The target is a carboxypeptidase regulatory-like domain-containing protein from an Acidobacteriota bacterium.

Target sequence: MKSAKRFSTLLVSWLIACQSPTAPINTSQVYGRLAGLVTIGPNCPVQQPGQPCPTPPSAYTLRKILVYDEQRTRLLHTVDIDTQGLYAIDLVPARYLVDLKGAGLDRSSDVPKIVEIHANSVTTVNIVIDTGLR

Starting nanobody, numbered sequentially along the chain: DVQLQESGGGSVQAGGSLTLSCTASGLNIFRSLMGWYRQAPGKERELIATIIHESRAFYKDSVQGRFIITRDNTGDNTKSTVTLQMNRLKPEDTAVYYCNTLDVPNNVETWGQGTRVTVSS

The two are predicted to dock like this:
Amino acid sequence: MKSAKRFSTLLVSWLIACQSPTAPINTSQVYGRLAGLVTIGPNCPVQQPGQPCPTPPSAYTLRKILVYDEQRTRLLHTVDIDTQGLYAIDLVPARYLVDLKGAGLDRSSDVPKIVEIHANSVTTVNIVIDTGLR
Amino acid sequence: DVQLQESGGGSVQAGGSLTLSCTASGLNIFRSLMGWYRQAPGKERELIATIIHESRAFYKDSVQGRFIITRDNTGDNTKSTVTLQMNRLKPEDTAVYYCNTLDVPNNVETWGQGTRVTVSS
Repeated sequence: MKSAKRFSTLLVSWLIACQSPTAPINTSQVYGRLAGLVTIGPNCPVQQPGQPCPTPPSAYTLRKILVYDEQRTRLLHTVDIDTQGLYAIDLVPARYLVDLKGAGLDRSSDVPKIVEIHANSVTTVNIVIDTGLR
Repeated sequence: DVQLQESGGGSVQAGGSLTLSCTASGLNIFRSLMGWYRQAPGKERELIATIIHESRAFYKDSVQGRFIITRDNTGDNTKSTVTLQMNRLKPEDTAVYYCNTLDVPNNVETWGQGTRVTVSS
């Protein structure tokens, strides 16, 4: 009876619908790890010698890492960035779309990015955010 | 280079508790993850818990609520100790447990030598 799914069968088609996976995760579920370092800048219009303009911790809390299904039809996780720019989340192996919920005029060429998470391994996505400050 | 020193482990009856410890030196604590994997006889190694600098922790579902990972980063920002408190142990928790660190910007992992845990029924 495969088509529980699809069960669709011809019966009802959308099961496959990864759109709504309500079934409990099976007992032998394994995880992989998504992690990365976020860097944010410029933090001042002009950086001057003797007057550094480091990223304040609050800048990281304004931004989030977004994890969608591969097709970007459903937001699966919103991941906080710690006060040093580090983020991590353990995910069931699959392909995901990683994106940024930015602030202000943020741009980054590192996202959106399709990543594949593999069991028991780490996938690193470092993200550089250009604040647009000039 | 990161160096790992693991301790703890041993044999215990089902329902008992054990504490594993892992001290990492030579790492940048602000840019590293630490965690625990385990490998049961005849099975693939599996990730069971991860912790970051601010003690934000993630757990595999099968250990959630029974295992507690904590991280102590006090001292000179190059040393960190991670502890895995394992409670209500079951025979299926029998495995070799490995401490792991990840230097996130450089994507470099370091692995412990493994600590055996045996849970008898």

Nothing here is measured: all structures and effects on binding are a model's predictions.

Problem: Do F30D, L33Y, F58Y and E109D together weaken the starting nanobody's predicted binding?

Solution: Yes, severely. Originally, the binder's F30 rests against target Q84 and its F58 against target A88, while its L33 and E109 only graze target A35 and V122. The variant has no reliable pose, so the loss cannot be traced to any one swap.

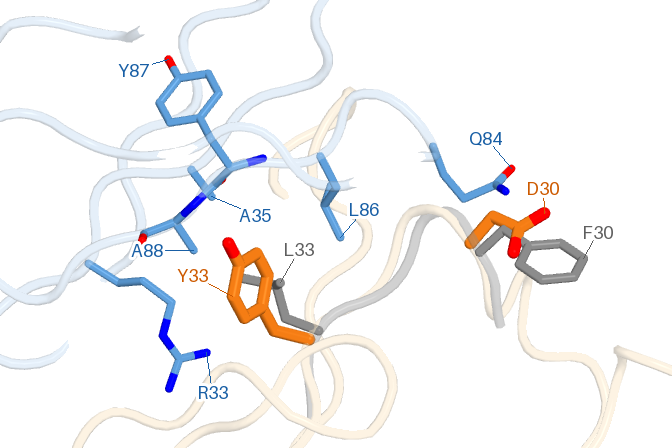
L33Y and F30D are overlaid on the earlier pose near target R33, A35, Q84 and L86, with old side chains gray, new ones orange and target residues blue. These views use one predicted model apiece and draw its polar contacts as dashes; the text counts only contacts that most of the models share.

Problem: Is F30L predicted to be harmful to binding?

Solution: No, it looks neutral. In CDR1, leucine lies against target Q84 just as phenylalanine does, which suggests this contact needs no aromatic ring. The starting design remains the current lead.

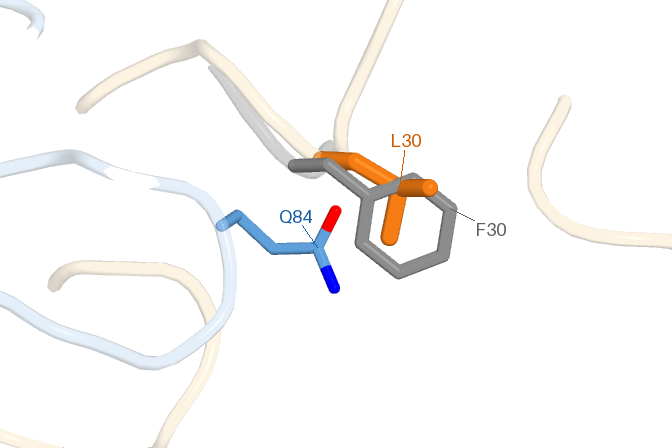
F30L is shown beside target Q84.

Problem: True or false: L33I would boost the binder's predicted affinity.

Solution: False; it stays about level. The CDR1 leucine brushes target A35, and the similarly sized isoleucine brushes target R33, A35 and A88, still without close packing. Binder F58 adds a contact with target D90, but the swap is not kept.

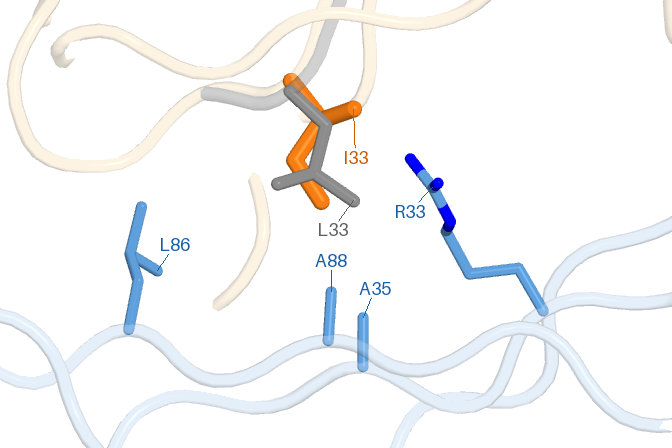
L33I is shown with target R33, A35, L86 and A88.

Problem: Would combining L33I, T50V, L102R and P105Y be a step backward?

Solution: Yes, predicted binding worsens sharply, and the model cannot place the binder with confidence. In the current lead, T50 hydrogen-bonds to target R33, L102 sits against target V122, and P105 lies on target L37. Valine lacks threonine's hydroxyl, and arginine brings charge to a nonpolar contact. Either might hurt, as might replacing the rigid proline; only L33I is known to be tolerated alone.

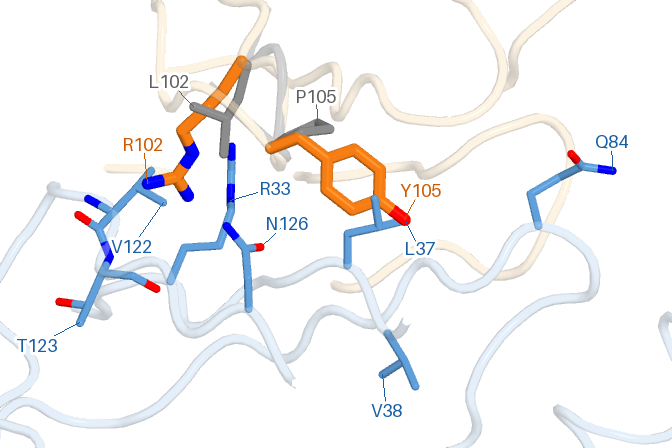
P105Y and L102R are overlaid on the earlier pose near target R33, L37, V122 and N126.

Problem: Is the variant with F58S and L102F predicted to bind better than the current lead, worse, or the same?

Solution: About the same. In CDR2, S58 trades the ring's packing on target A88 for a hydrogen bond to target D90. In CDR3, the larger F102 extends from target V122 to T124, while binder N107 loses its hydrogen bond to T124. Gains and losses may cancel, and the lead is unchanged.

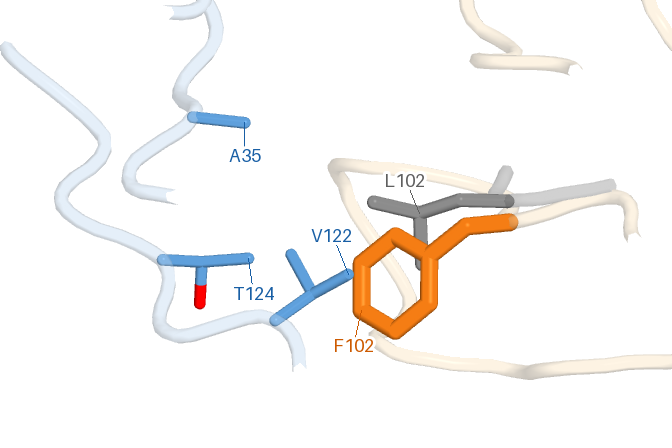
L102F is shown with target A35, V122 and T124.

Problem: Do F58K and P105N weaken binding in the model?

Solution: Yes, greatly, and no dependable pose emerges. The lead's F58 packs against target A88, and its P105 meets target L37 while bonding through its backbone to target N126. Polar, more flexible replacements may suit these nonpolar contacts poorly, but the two effects cannot be separated.

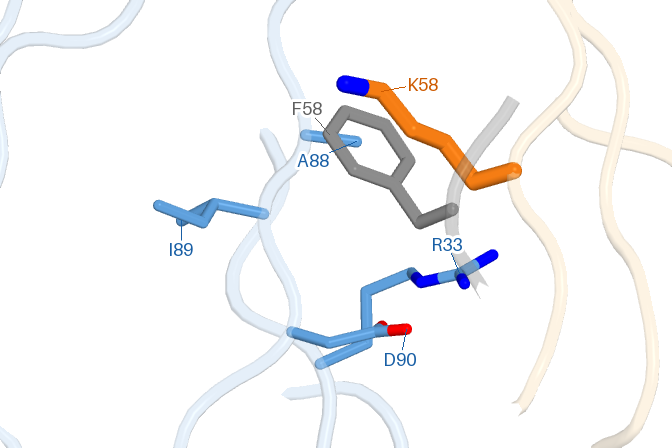
F58K is shown with target R33, A88, I89 and D90.

Problem: Is L102E expected to harm binding?

Solution: Yes, badly. The binder's leucine lies against target V122, and with glutamate there the model finds no convincing complex. This swap stands alone, so the position itself matters. Pressing a carboxylate against valine probably strips away its water without offering a polar partner.

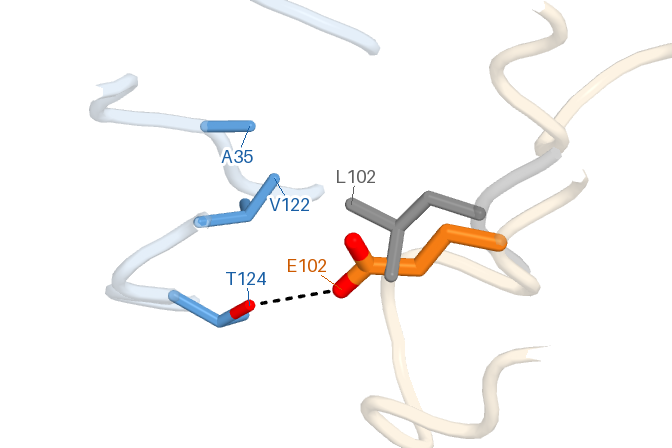
L102E is shown with target A35, V122 and T124.

Problem: True or false: F30G, H53S, E54D and L102F together would raise predicted affinity.

Solution: True, it goes up, and this variant becomes the current lead. In CDR2, S53 hydrogen-bonds to target D82, which histidine only skims. The shorter D54 gives up glutamate's contacts with target T83 and remains near the like-charged D82. G30 retains just a light touch on target Q84 and L86, while F102 spans target V122 and T124. Binder P105 and N107 lose their hydrogen bonds. The serine's new bond is a plausible benefit, though credit belongs to the set.

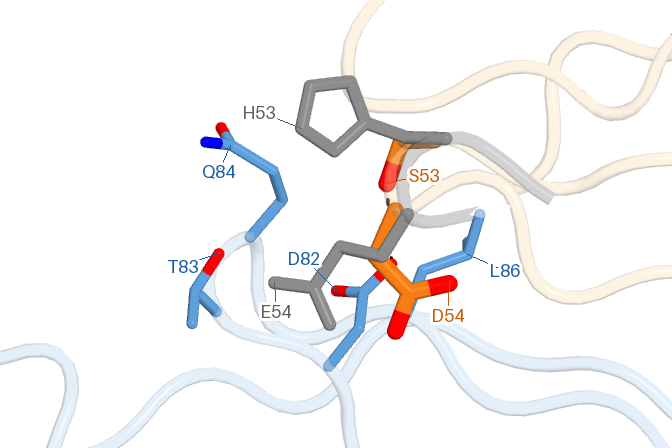
E54D and H53S are shown with target D82, T83, Q84 and L86.

Problem: Would I52V with N107D set this binder back?

Solution: Yes, modelled binding worsens. The binder's I52 packs against target L86, whereas the shorter valine merely grazes target A88. At binder position 107, asparagine and aspartate alike make only faint contact with target T124. Binder F102 also slips off T124. Lost nonpolar packing may explain the decline.

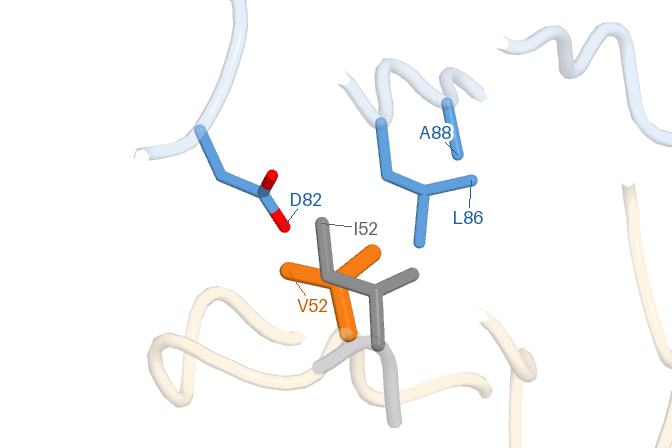
I52V, from the double swap, is shown with target D82, L86 and A88.

Problem: Does I52V alone come out better than the current lead, worse, or the same?

Solution: Worse, by prediction, so the decline does not require N107D. Valine again loses target L86 and only brushes target D82 and A88. Binder L33 gains packing on target R33 and A88, apparently too little to compensate. The lead keeps I52.

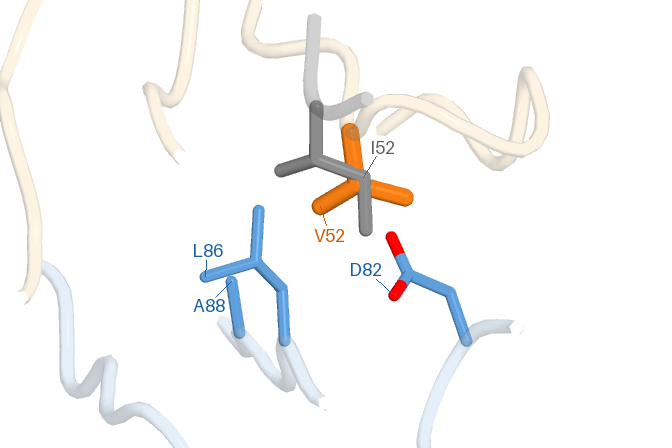
I52V is shown with target D82, L86 and A88.

Problem: Do R31Y, R56N, F58N and F102W weaken computed binding?

Solution: Yes, by a wide margin. In the lead, R31 lies on target L37, R56 bonds to the backbone of target D80, F58 covers target A88 and D90, and F102 covers target V122 and T124. All these contacts are disturbed at once, and without a trustworthy pose the cause stays unresolved.

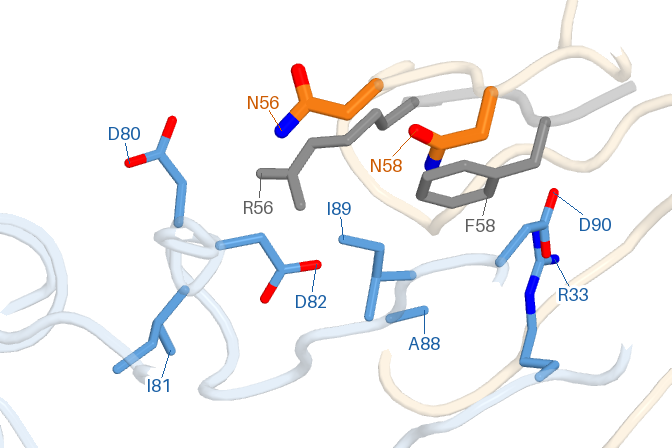
F58N and R56N are shown with target R33, D80, D82, A88 and D90.

Problem: Is pairing T50Q with R56Y likely to harm binding?

Solution: Yes, the predicted loss is large. Like threonine, Q50 packs against and hydrogen-bonds to target R33. Y56 loses arginine's bond to the target D80 backbone and hardly reaches target A88. Binder F102 leaves target T124, yet P105 and N107 regain their hydrogen bonds. These contacts do not explain so steep a fall.

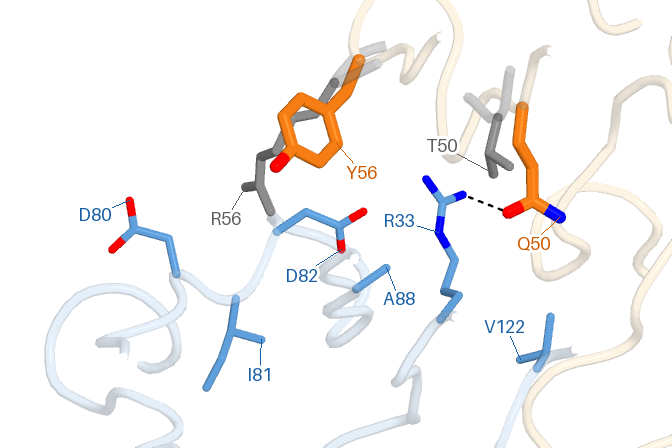
T50Q and R56Y are shown with target R33, D80, D82 and A88.

Problem: True or false: L33V with R56G would boost predicted affinity.

Solution: True, and this variant is the new lead. The binder's L33 rests on target L86 and V122, while the compact V33 settles against target R33, L86 and A88. G56 gives up the bond to target D80 and makes no lasting contact, so that bond appears dispensable. Binder T50 gains a hydrogen bond to target D90, and framework L47 and K60 reach target Y31, although D54, F102 and P105 lose some packing. Smaller side chains may let the binder reseat itself, but neither swap is tested alone.

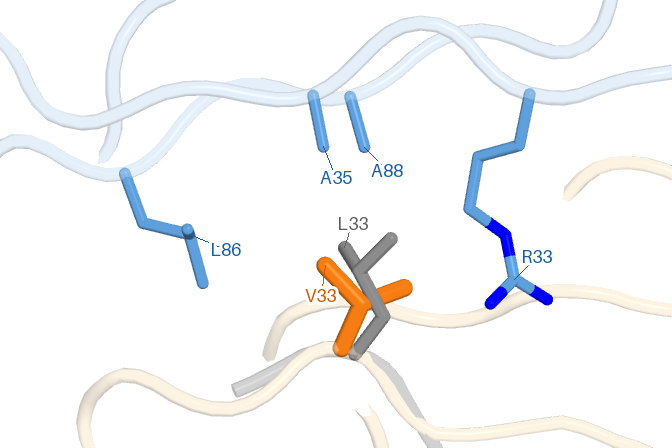
L33V is shown with target R33, A35, L86 and A88, the old binder overlaid on the new pose.

Problem: Would I52L with N107Y be a step backward?

Solution: Yes, a long one in the prediction. The binder's I52 contacts target L86 and A88, but leucine, branching farther from the backbone, keeps only A88. Y107 replaces asparagine's hydrogen bond to target T124 with packing there and a bond to target N126. Binder V33 loses target A88, and L47 loses target Y31. Poorer fit around L86 could contribute, though the tyrosine may too.

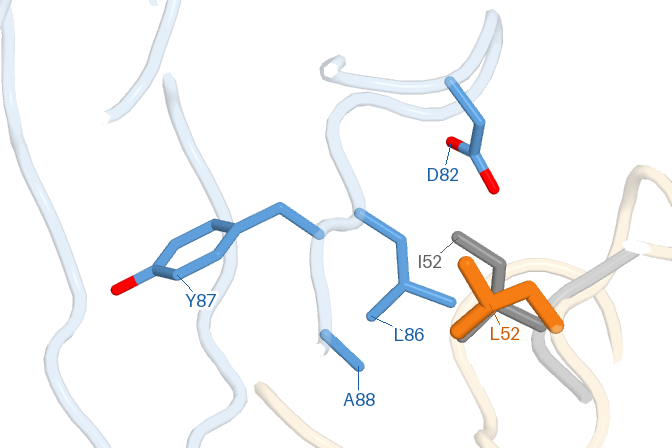
I52L is shown with target D82, L86, Y87 and A88.

Problem: On this lead, is I52V predicted to be better, worse, or the same?

Solution: About the same. This time valine keeps isoleucine's packing on target L86 and A88 and adds target D82. The swap is costly on the earlier lead, where L86 is lost, so that contact may matter more than the exact side chain. I52 stays.

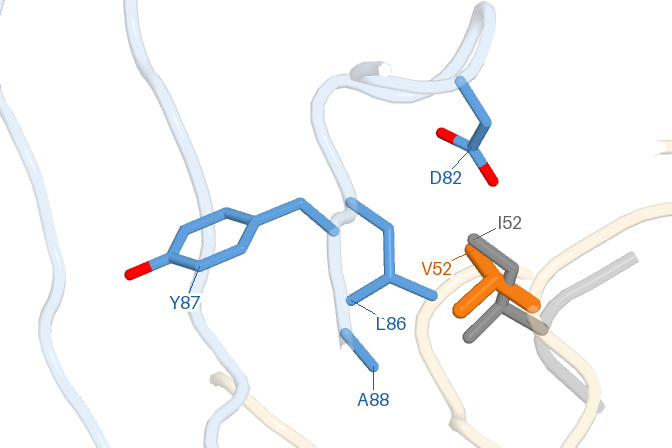
I52V on the updated lead is shown with target D82, L86, Y87 and A88.

Problem: Does F58S by itself weaken predicted binding?

Solution: No, it strengthens it, giving a new lead. Phenylalanine lies across target A88, I89 and D90. Serine gives up A88, keeps the others and hydrogen-bonds to the D90 backbone, while binder D61 gains a backbone bond to target Y31. A small hydroxyl side chain seems to suit this strand's available backbone. The earlier neutral result with L102F suggests the benefit depends on the rest of the binder.

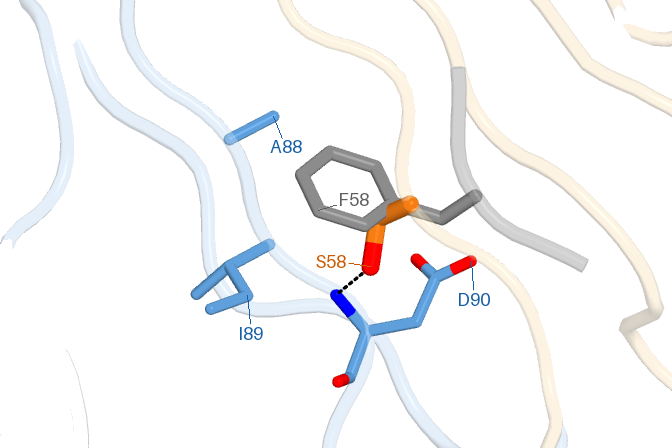
F58S is shown with target A88, I89 and D90.

Problem: Is V33Y expected to be harmful to binding?

Solution: Yes, very. The binder's valine nestles against target R33, L86 and A88, and tyrosine leaves no credible pose. The ring is probably too bulky for a site that accepts valine, leucine and isoleucine, which also fits the first variant's outcome with L33Y.

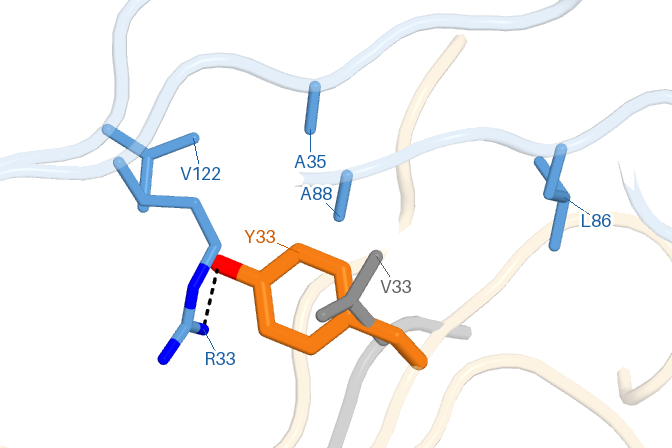
V33Y is shown with target R33, A35, L86, A88 and V122.

The best design overall carries F30G, L33V, H53S, E54D, R56G, F58S and L102F. It is predicted to bind far better than the start, with a confidently modelled interface.

Final sequence: DVQLQESGGGSVQAGGSLTLSCTASGLNIGRSVMGWYRQAPGKERELIATIISDSGASYKDSVQGRFIITRDNTGDNTKSTVTLQMNRLKPEDTAVYYCNTFDVPNNVETWGQGTRVTVSS

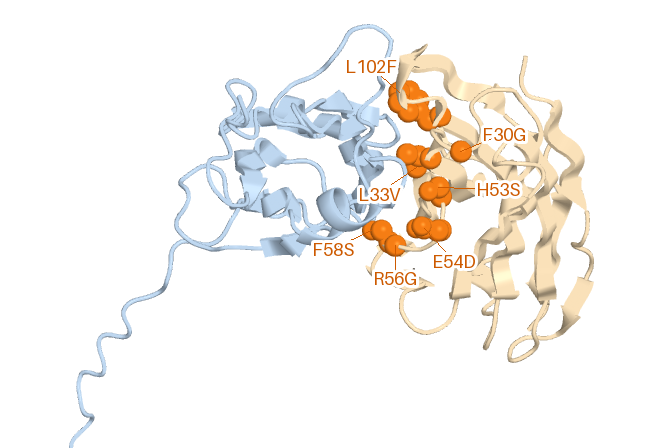
The final complex shows the target in pale blue, the binder in pale orange and the changed side chains as orange spheres.

The predictions favor compact nonpolar side chains at binder positions 33 and 52, packed against target L86 and A88. They favor leucine or phenylalanine at binder 102, over target V122, with V104 and P105 covering target L37. Small hydroxyl side chains suit the polar partners: binder T50 bonds to target R33 and D90, S53 to target D82, and S58 to the D90 backbone. Framework R45, L47, K60 and D61 extend the interface to target N120 and Y31, though they are never varied. Glycine is accommodated at binder 30 and 56.

The clearest things to avoid, by these predictions, are tyrosine at binder 33, glutamate at 102, and swaps at 52 that lose target L86. Replacements at binder 31, 50, 105 and 107 fare poorly only in combinations, so their individual costs remain uncertain.